Design review of a minibinder against a bacterial Pleckstrin homology domain protein

The target was a bacterial Pleckstrin homology domain-containing protein from Actinomycetota.

Target sequence: MDLFARTFLPAATDAGLDMPAISRHLPVFRRCLGADTVLLVSRCTRPDRPLSGEHVLVLSRHRLVVTHESRLVHKLRLHLDAPIHELADVRWTPDALLTSVELAATAIDGIRERFTLKVRHPELVWHLDELFGQIFTRSLANAA

Starting binder, 67 residues: PPPPKSRRHEFDWEIDFDEFDRLVRKYLAGELDEAEFQAFAARQVAKADITLEDIEILFELRVQQLQ

Modelled complex:
Amino acid sequence: MDLFARTFLPAATDAGLDMPAISRHLPVFRRCLGADTVLLVSRCTRPDRPLSGEHVLVLSRHRLVVTHESRLVHKLRLHLDAPIHELADVRWTPDALLTSVELAATAIDGIRERFTLKVRHPELVWHLDELFGQIFTRSLANAA
Amino acid sequence: PPPPKSRRHEFDWEIDFDEFDRLVRKYLAGELDEAEFQAFAARQVAKADITLEDIEILFELRVQQLQ
């Protein structure tokens, strides 16, 4: 089992994905991330499209990948697949009371993406804040 | 104006999860025939954007979950 699989499976389980959902999303994430280490799997929603339903977000040191599944037509849509260094104006807003973090970034096509990531415990909000600081602040510094 | 690049790909991803799970349970019971697994895997690879390695990884995960 490669490094992606070893890190994705525990992270996806911790995010609350059941095995049917994991089976549908894993092949797409594997193709986008290759052998990269998964740092985060999160279920999320898009506040600008509240009726679009739930998305799955995966973060590595190098890429941010978000999928959306249409169960009605049995298709998985790759909503975002972006190298970290191509994301601009990345901001995140932790909310320990709502147990969530809102993440916002501008993709290379100029579209502002917003995701509301729900976490299972308030202390994990703090871990996400630290993680995003390590990933996105380092990438901005490297671009300078 | 931003460039008109598509970021969206659609994938035919669905495997026969009920049959997959039945095979996992046969494996845990010591009853899984290798030919049966290979035939199942070949059918999934033929109809979906998935590889044999993906199926093997999913199988290992499911075995771990059910133990």
């Amino acid at each position: 089992m490669d490094l992606f699989a070893r890190t994705f499976l525990p992270a996806a389980t911790d995010a609350g994905l059941d095995m049917p959902a994991i089976s549908r999303h894993l092949p797409v994430f594997r193709r986008c991330l290759g052998a990269d280490t998964v740092l985060l799997v999160s279920r999320c929603t898009r506040p600008d499209r509240p009726l679009s339903g739930e998305h799955v977000l995966v973060l590595s040191r190098h890429r941010l990948v978000v999928t959306h599944e249409s169960r009605l037509v049995h298709k998985l849509r790759l909503h975002l697949d972006a190298p970290i260094h191509e994301l601009a104006d990345v901001r995140w807003t932790p909310d320990a009371l709502l147990t969530s973090v809102e993440l916002a970034a501008t993709a290379i096509d100029g579209i502002r993406e917003r995701f509301t990531l729900k976490v299972r415990h308030p202390e994990l909000v703090w871990h996400l804040d630290e993680l995003f600081g390590q990933i996105f602040t380092r990438s901005l510094a490297n671009a300078a | 104006p931003p460039p008109p690049k598509s970021r969206r790909h659609e994938f035919d991803w669905e495997i026969d999860f009920d049959e997959f799970d039945r095979l996992v349970r046969k494996y845990l019971a010591g009853e899984l025939d290798e030919a049966e697994f290979q035939a199942f895997a070949a059918r999934q690879v033929a109809k979906a954007d998935i590889t044999l390695e993906d199926i093997e990884i999913l199988f290992e995960l499911r075995v771990q979950q059910l133990q």

The site on the target spanned a helical surface, running from A5 to R31, and strands that included H74 to L80, with a few loop residues alongside. Every structure and binding effect described here was computed, and none was measured. Each candidate carried one substitution and was compared with the working design, the best one so far, which at first was the starting binder.

The first candidate carried E53→A in the binder's third helix. The starting binder could not be placed reliably on the target, so E53 had no assignable contacts. The substitution was expected to leave binding about as it was, and was not kept. A53 only grazed target R30.

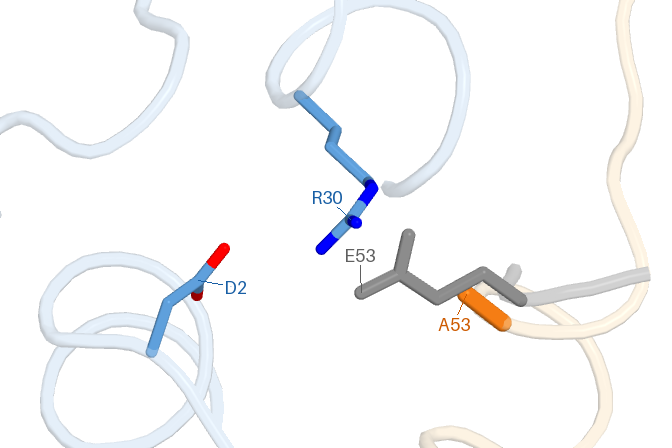
E53→A is shown with target D2 and R30, with the old side chain in gray, the new one in orange and target residues in blue. The close-ups each come from a single predicted structure, whose polar contacts are dashed; the text goes by what most predictions agree on, which may be fewer bonds.

P1→N changed the binder's first residue, whose contacts were likewise unknown. From what the model said, it likely had little effect on binding, and proline stayed. N1 made no lasting contact with the target, as would suit a free chain end.

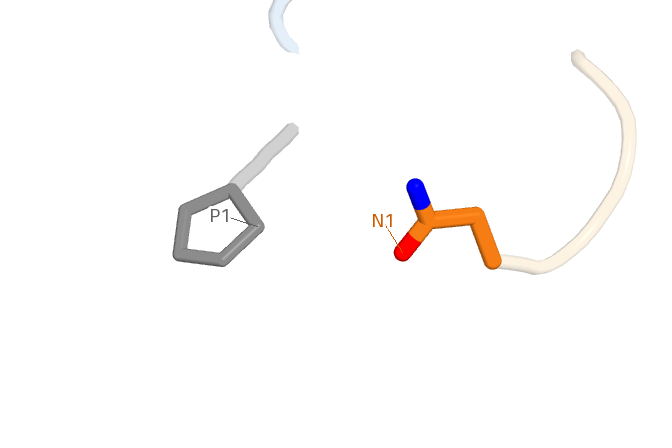
P1→N is shown with the old binder overlaid on the new pose and no target residue near enough to draw.

P2→N replaced the next loop proline, also without known partners. Predicted affinity remained near that of the working design, which was left unchanged. N2 found no consistent partner on the target either.

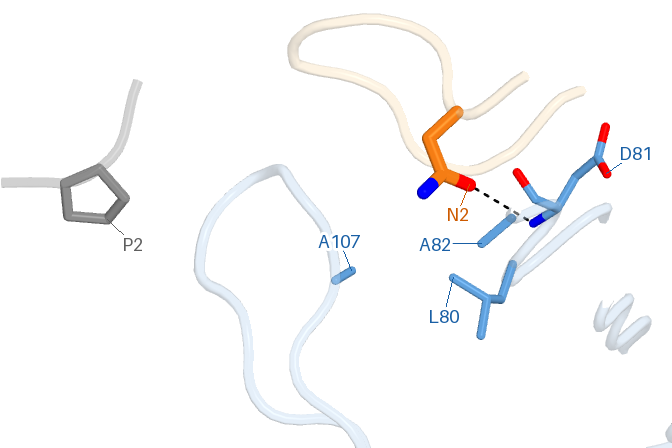
P2→N is shown with target L80, D81, A82 and A107, with the old binder overlaid on the new pose.

D54→G removed an acidic side chain from the third helix, again with no reliable contacts to compare. The modelled interaction suffered, and the candidate was dropped. Its placement remained uncertain, so contacts could not explain the result, although losing the charge or loosening the helix might have mattered.

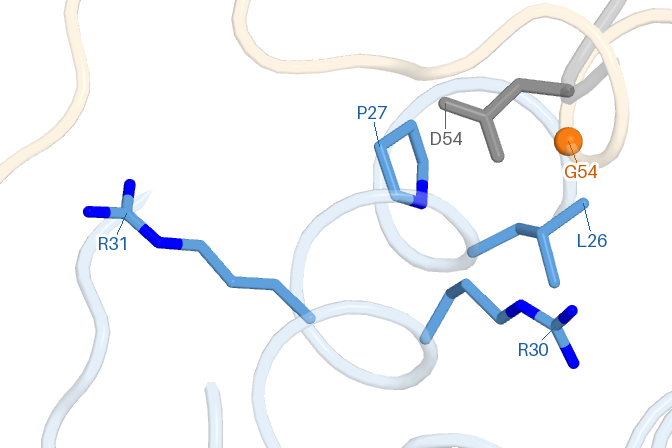
D54→G is shown with target L26, P27, R30 and R31.

R8→G removed a long, positive side chain, its contacts undetermined, from the binder's first strand. It was expected to improve binding, and this candidate became the working design. The binder now took a defined position, with the G8 backbone hydrogen-bonded to the backbone of target L78. Arginine may have hindered strand pairing through its bulk, or through its charge near target R77.

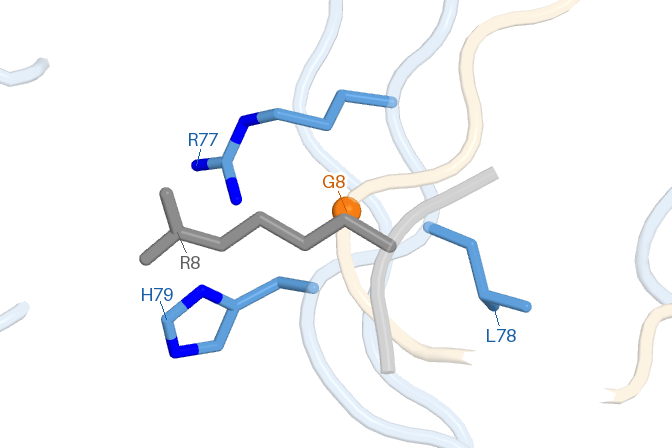
R8→G is shown with target R77, L78 and H79.

D54→A was made in this new background, where the aspartate rested against target P27 and formed salt bridges with R30 and R31. According to the model, it likely diminished binding, so aspartate stayed. A54 still touched P27 but could not form the bridges. Elsewhere, binder R7 lost its hydrogen bond to target H79 and binder E53 its packing against R30, while binder L58 gained contact with target I22. Alanine suits helices, so the missing charge was the likelier cause.

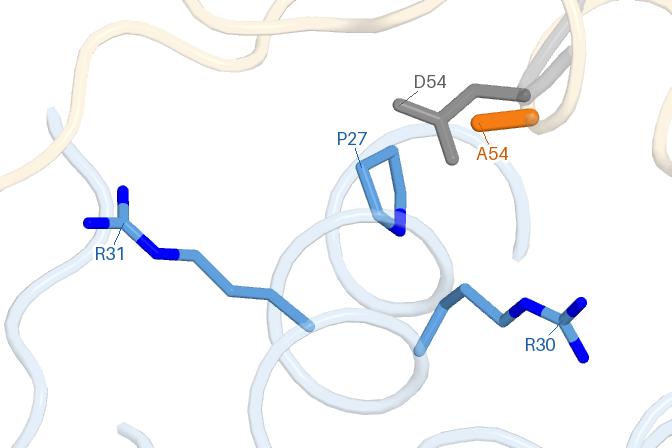
D54→A is shown with target P27, R30 and R31.

R7→Q altered a loop arginine that hydrogen-bonded to the backbone of target H79, formed salt bridges with D109 and E113, and lay against I111. Predicted affinity fell below that of the working design, and arginine was retained. Q7 merely brushed target L78, H79 and L80. Shorter and neutral, glutamine apparently could not anchor the loop to the acidic patch.

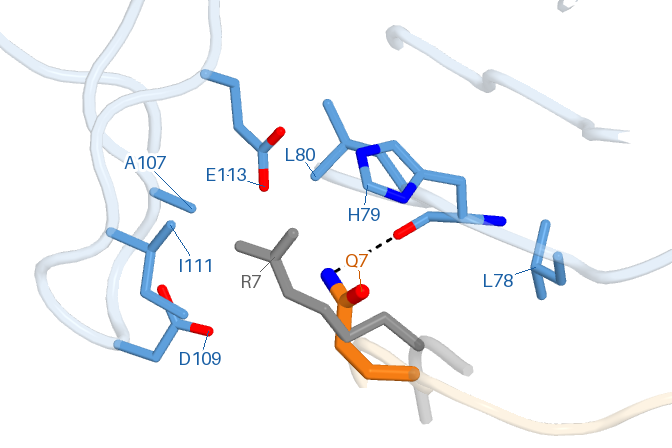
R7→Q is shown with target L78, H79, L80, A107, D109, I111 and E113.

L58→Q replaced a third-helix leucine that packed against target S23 and L26. The computed interaction suffered badly, and the candidate was dropped. The binder could no longer be placed with confidence. A polar amide was probably costly to bury where leucine had supplied nonpolar packing.

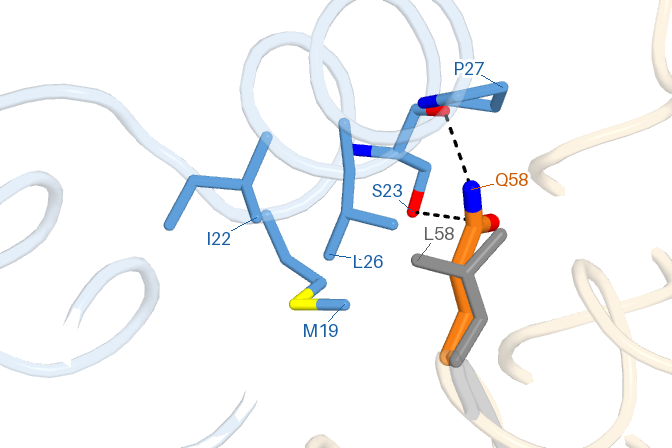
L58→Q is shown with target M19, I22, S23, L26 and P27.

D54→K reversed the charge of the residue that touched target P27 and paired with R30 and R31. It was expected to weaken binding greatly and was not kept. No reliable binding position remained, plausibly because the target's arginines repelled the lysine. Together with glycine and alanine, this pointed to a preference for negative charge here.

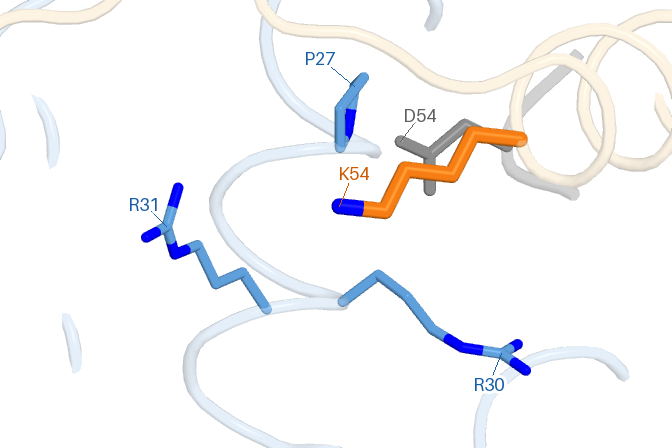
D54→K is shown with target P27, R30 and R31.

Q64→L changed a residue late in the third helix that only grazed target M1. The model suggested little effect on binding, and glutamine stayed. L64 touched M1 just as lightly, so its added nonpolar surface seemed to go unused.

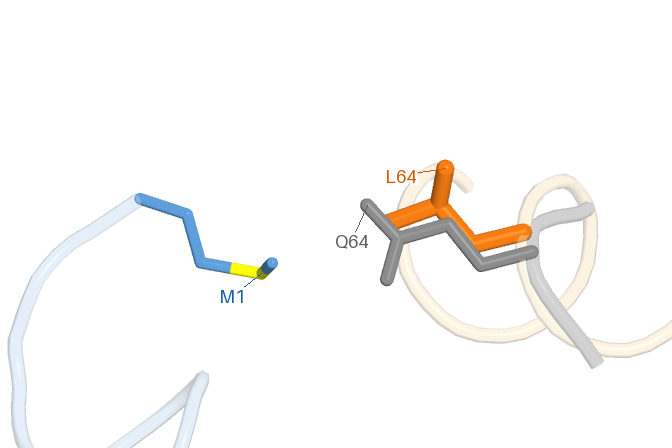
Q64→L is shown with target M1.

Q64→Y put an aromatic ring in place of the same glutamine at the edge of target M1. Predicted affinity diminished against the working design, and the candidate was set aside. Y64 had no persistent target contact. Losing so faint a contact did not readily explain the decline.

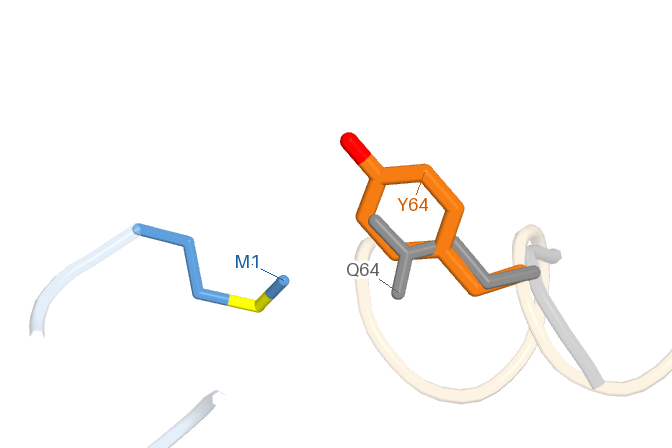
Q64→Y is shown with target M1.

L61→F enlarged a third-helix residue that lay against target M1 and L9. The modelled interaction benefited greatly, and the substitution joined G8 in the working design. F61 kept L9 and reached M19 in place of M1. Nearby, binder D54, I57 and L58 gained contacts with target L26, A5 and M19, respectively, while binder F17 left target S23 and binder I57 left target L26. The broader ring probably filled this nonpolar patch better and let the helix settle against it.

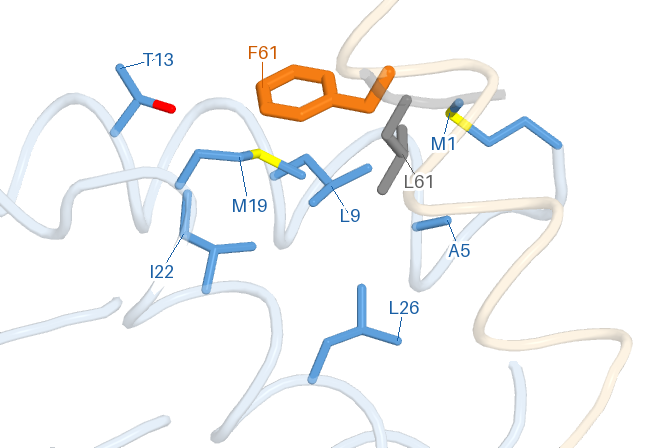
L61→F is shown with target M1, A5, L9, T13, M19, I22 and L26.

E10→I replaced a strand glutamate lying against target K75 and R77. It was expected to leave binding much as it was, and was not carried forward. I10 touched the same residues, and binder D12 gained contact with K75. Despite the positive neighbours, this position seemed not to need a charge.

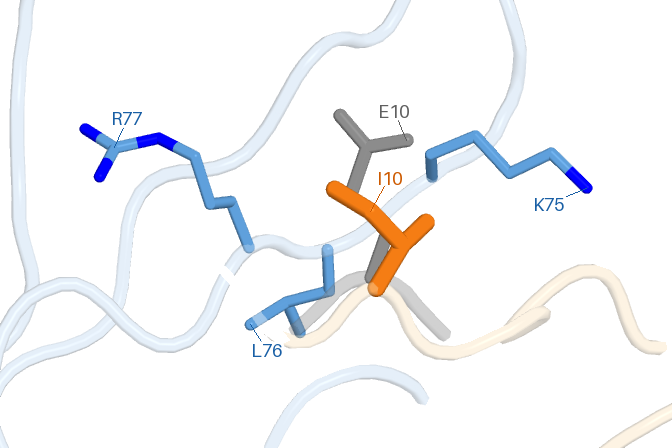
E10→I is shown with target K75, L76 and R77.

W13→T shrank a loop tryptophan that contacted target R24, E69, H74, K75 and L76 and hydrogen-bonded to the backbones of H74 and K75. From what the model said, it likely enhanced binding, and it entered the working design. T13 hydrogen-bonded to the backbone of target R24 and packed against R24 and P27. Binder T51 gained a hydrogen bond to target R30 and binder D54 regained a salt bridge with R31, although binder E14 came near the like-charged target E69. The smaller residue may have let the binder sit better on the helical surface, outweighing tryptophan's wider reach.

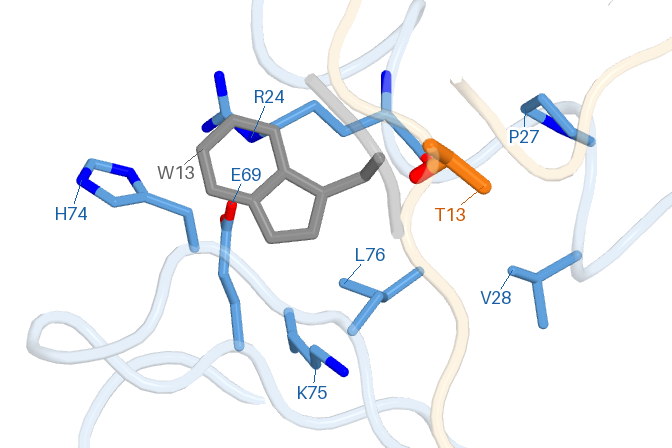
W13→T is shown with target R24, P27, V28, E69, H74, K75 and L76.

E14→D shortened a loop glutamate that packed and formed a salt bridge with target R24 while lying near target E69. Predicted affinity was roughly retained, and glutamate stayed. D14 made only glancing contact with R24. The bridge may have been worth little, or its loss may have been offset by less repulsion from E69.

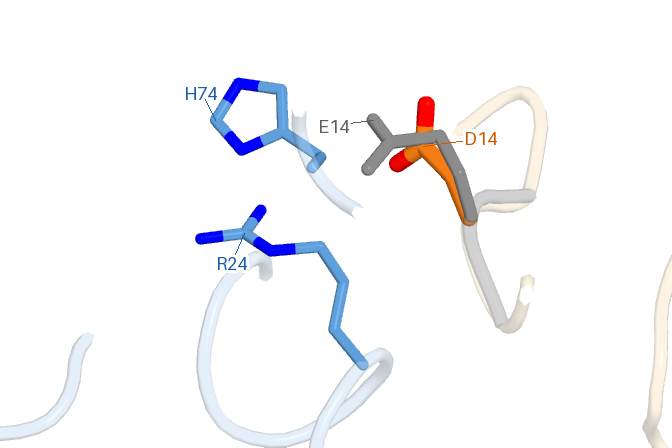
E14→D is shown with target R24 and H74.

E53→W replaced a glutamate that lay against target R30 in a salt bridge, close to the negative target D2. The computed interaction was essentially unaffected, and the working design stood. W53 still packed against R30, and binder F11 gained contact with target R31. Binder D54 lost its bridge to R31, while binder E14 no longer sat close to target E69. These changes may have balanced out, and the earlier alanine result also suggested a tolerant position.

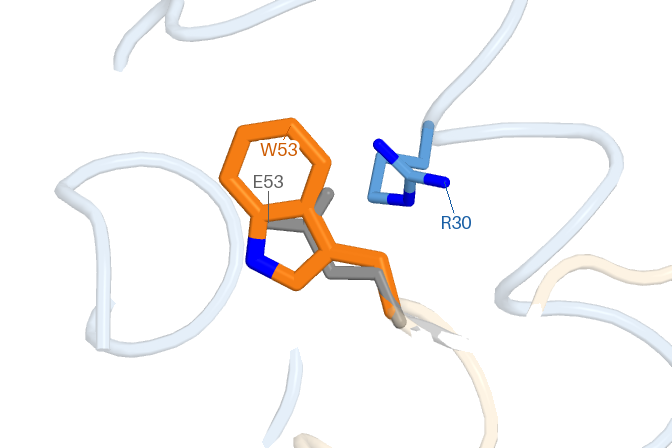
E53→W is shown with target R30.

R62→Y exchanged a third-helix arginine that rested on target M19. It was expected to leave binding about the same and was not adopted. Y62 also rested on M19, suggesting that either side chain could supply the packing. The bridge from binder D54 to target R31 again disappeared without a clear cost.

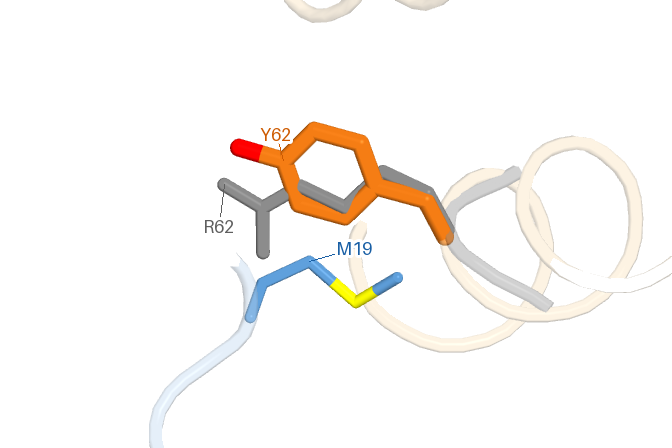
R62→Y is shown with target M19.

The best design overall combined R8→G, W13→T and L61→F. It was predicted to bind far better than the starting binder, and its interface was modelled with confidence.

Final binder sequence: PPPPKSRGHEFDTEIDFDEFDRLVRKYLAGELDEAEFQAFAARQVAKADITLEDIEILFEFRVQQLQ

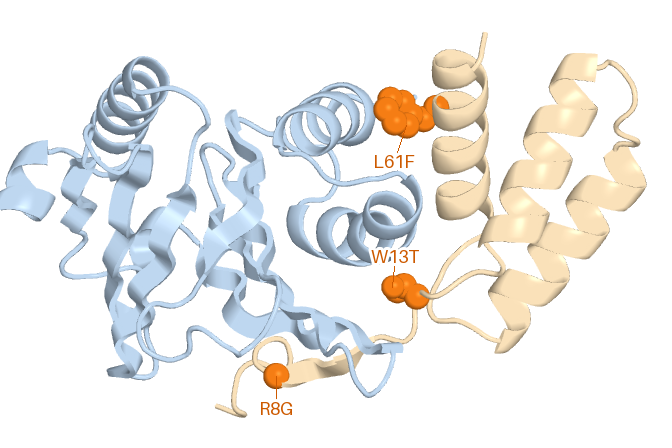
The whole final complex is shown with the target in pale blue, the binder in pale orange and the side chains that differ from the start as orange spheres.

Against the target's helices, the predictions favored a binder helix with a nonpolar face and an adjoining acid. Binder F61 covered target L9 and M19, and binder L58 met M19, I22, S23 and L26. Phenylalanine was much preferred to leucine at 61, as was leucine to glutamine at 58. Binder D54 supplied the negative charge beside target R30 and R31, although the R31 bridge alone appeared dispensable.

Along the target's strands, the predictions favored backbone pairing, with binder G8 and H9 bonded to target L78 and binder F11 to target L76. They also favored a long, positive side chain at binder position 7 to reach target D109 and E113, and compact threonine over tryptophan at 13. Binder positions 1, 2, 10, 14, 53 and 62 tolerated the substitutions tried. The choices to avoid, by these predictions, were removing or reversing the charge at 54, neutralizing 7, restoring arginine at 8, and placing a polar amide at 58 or tyrosine at 64.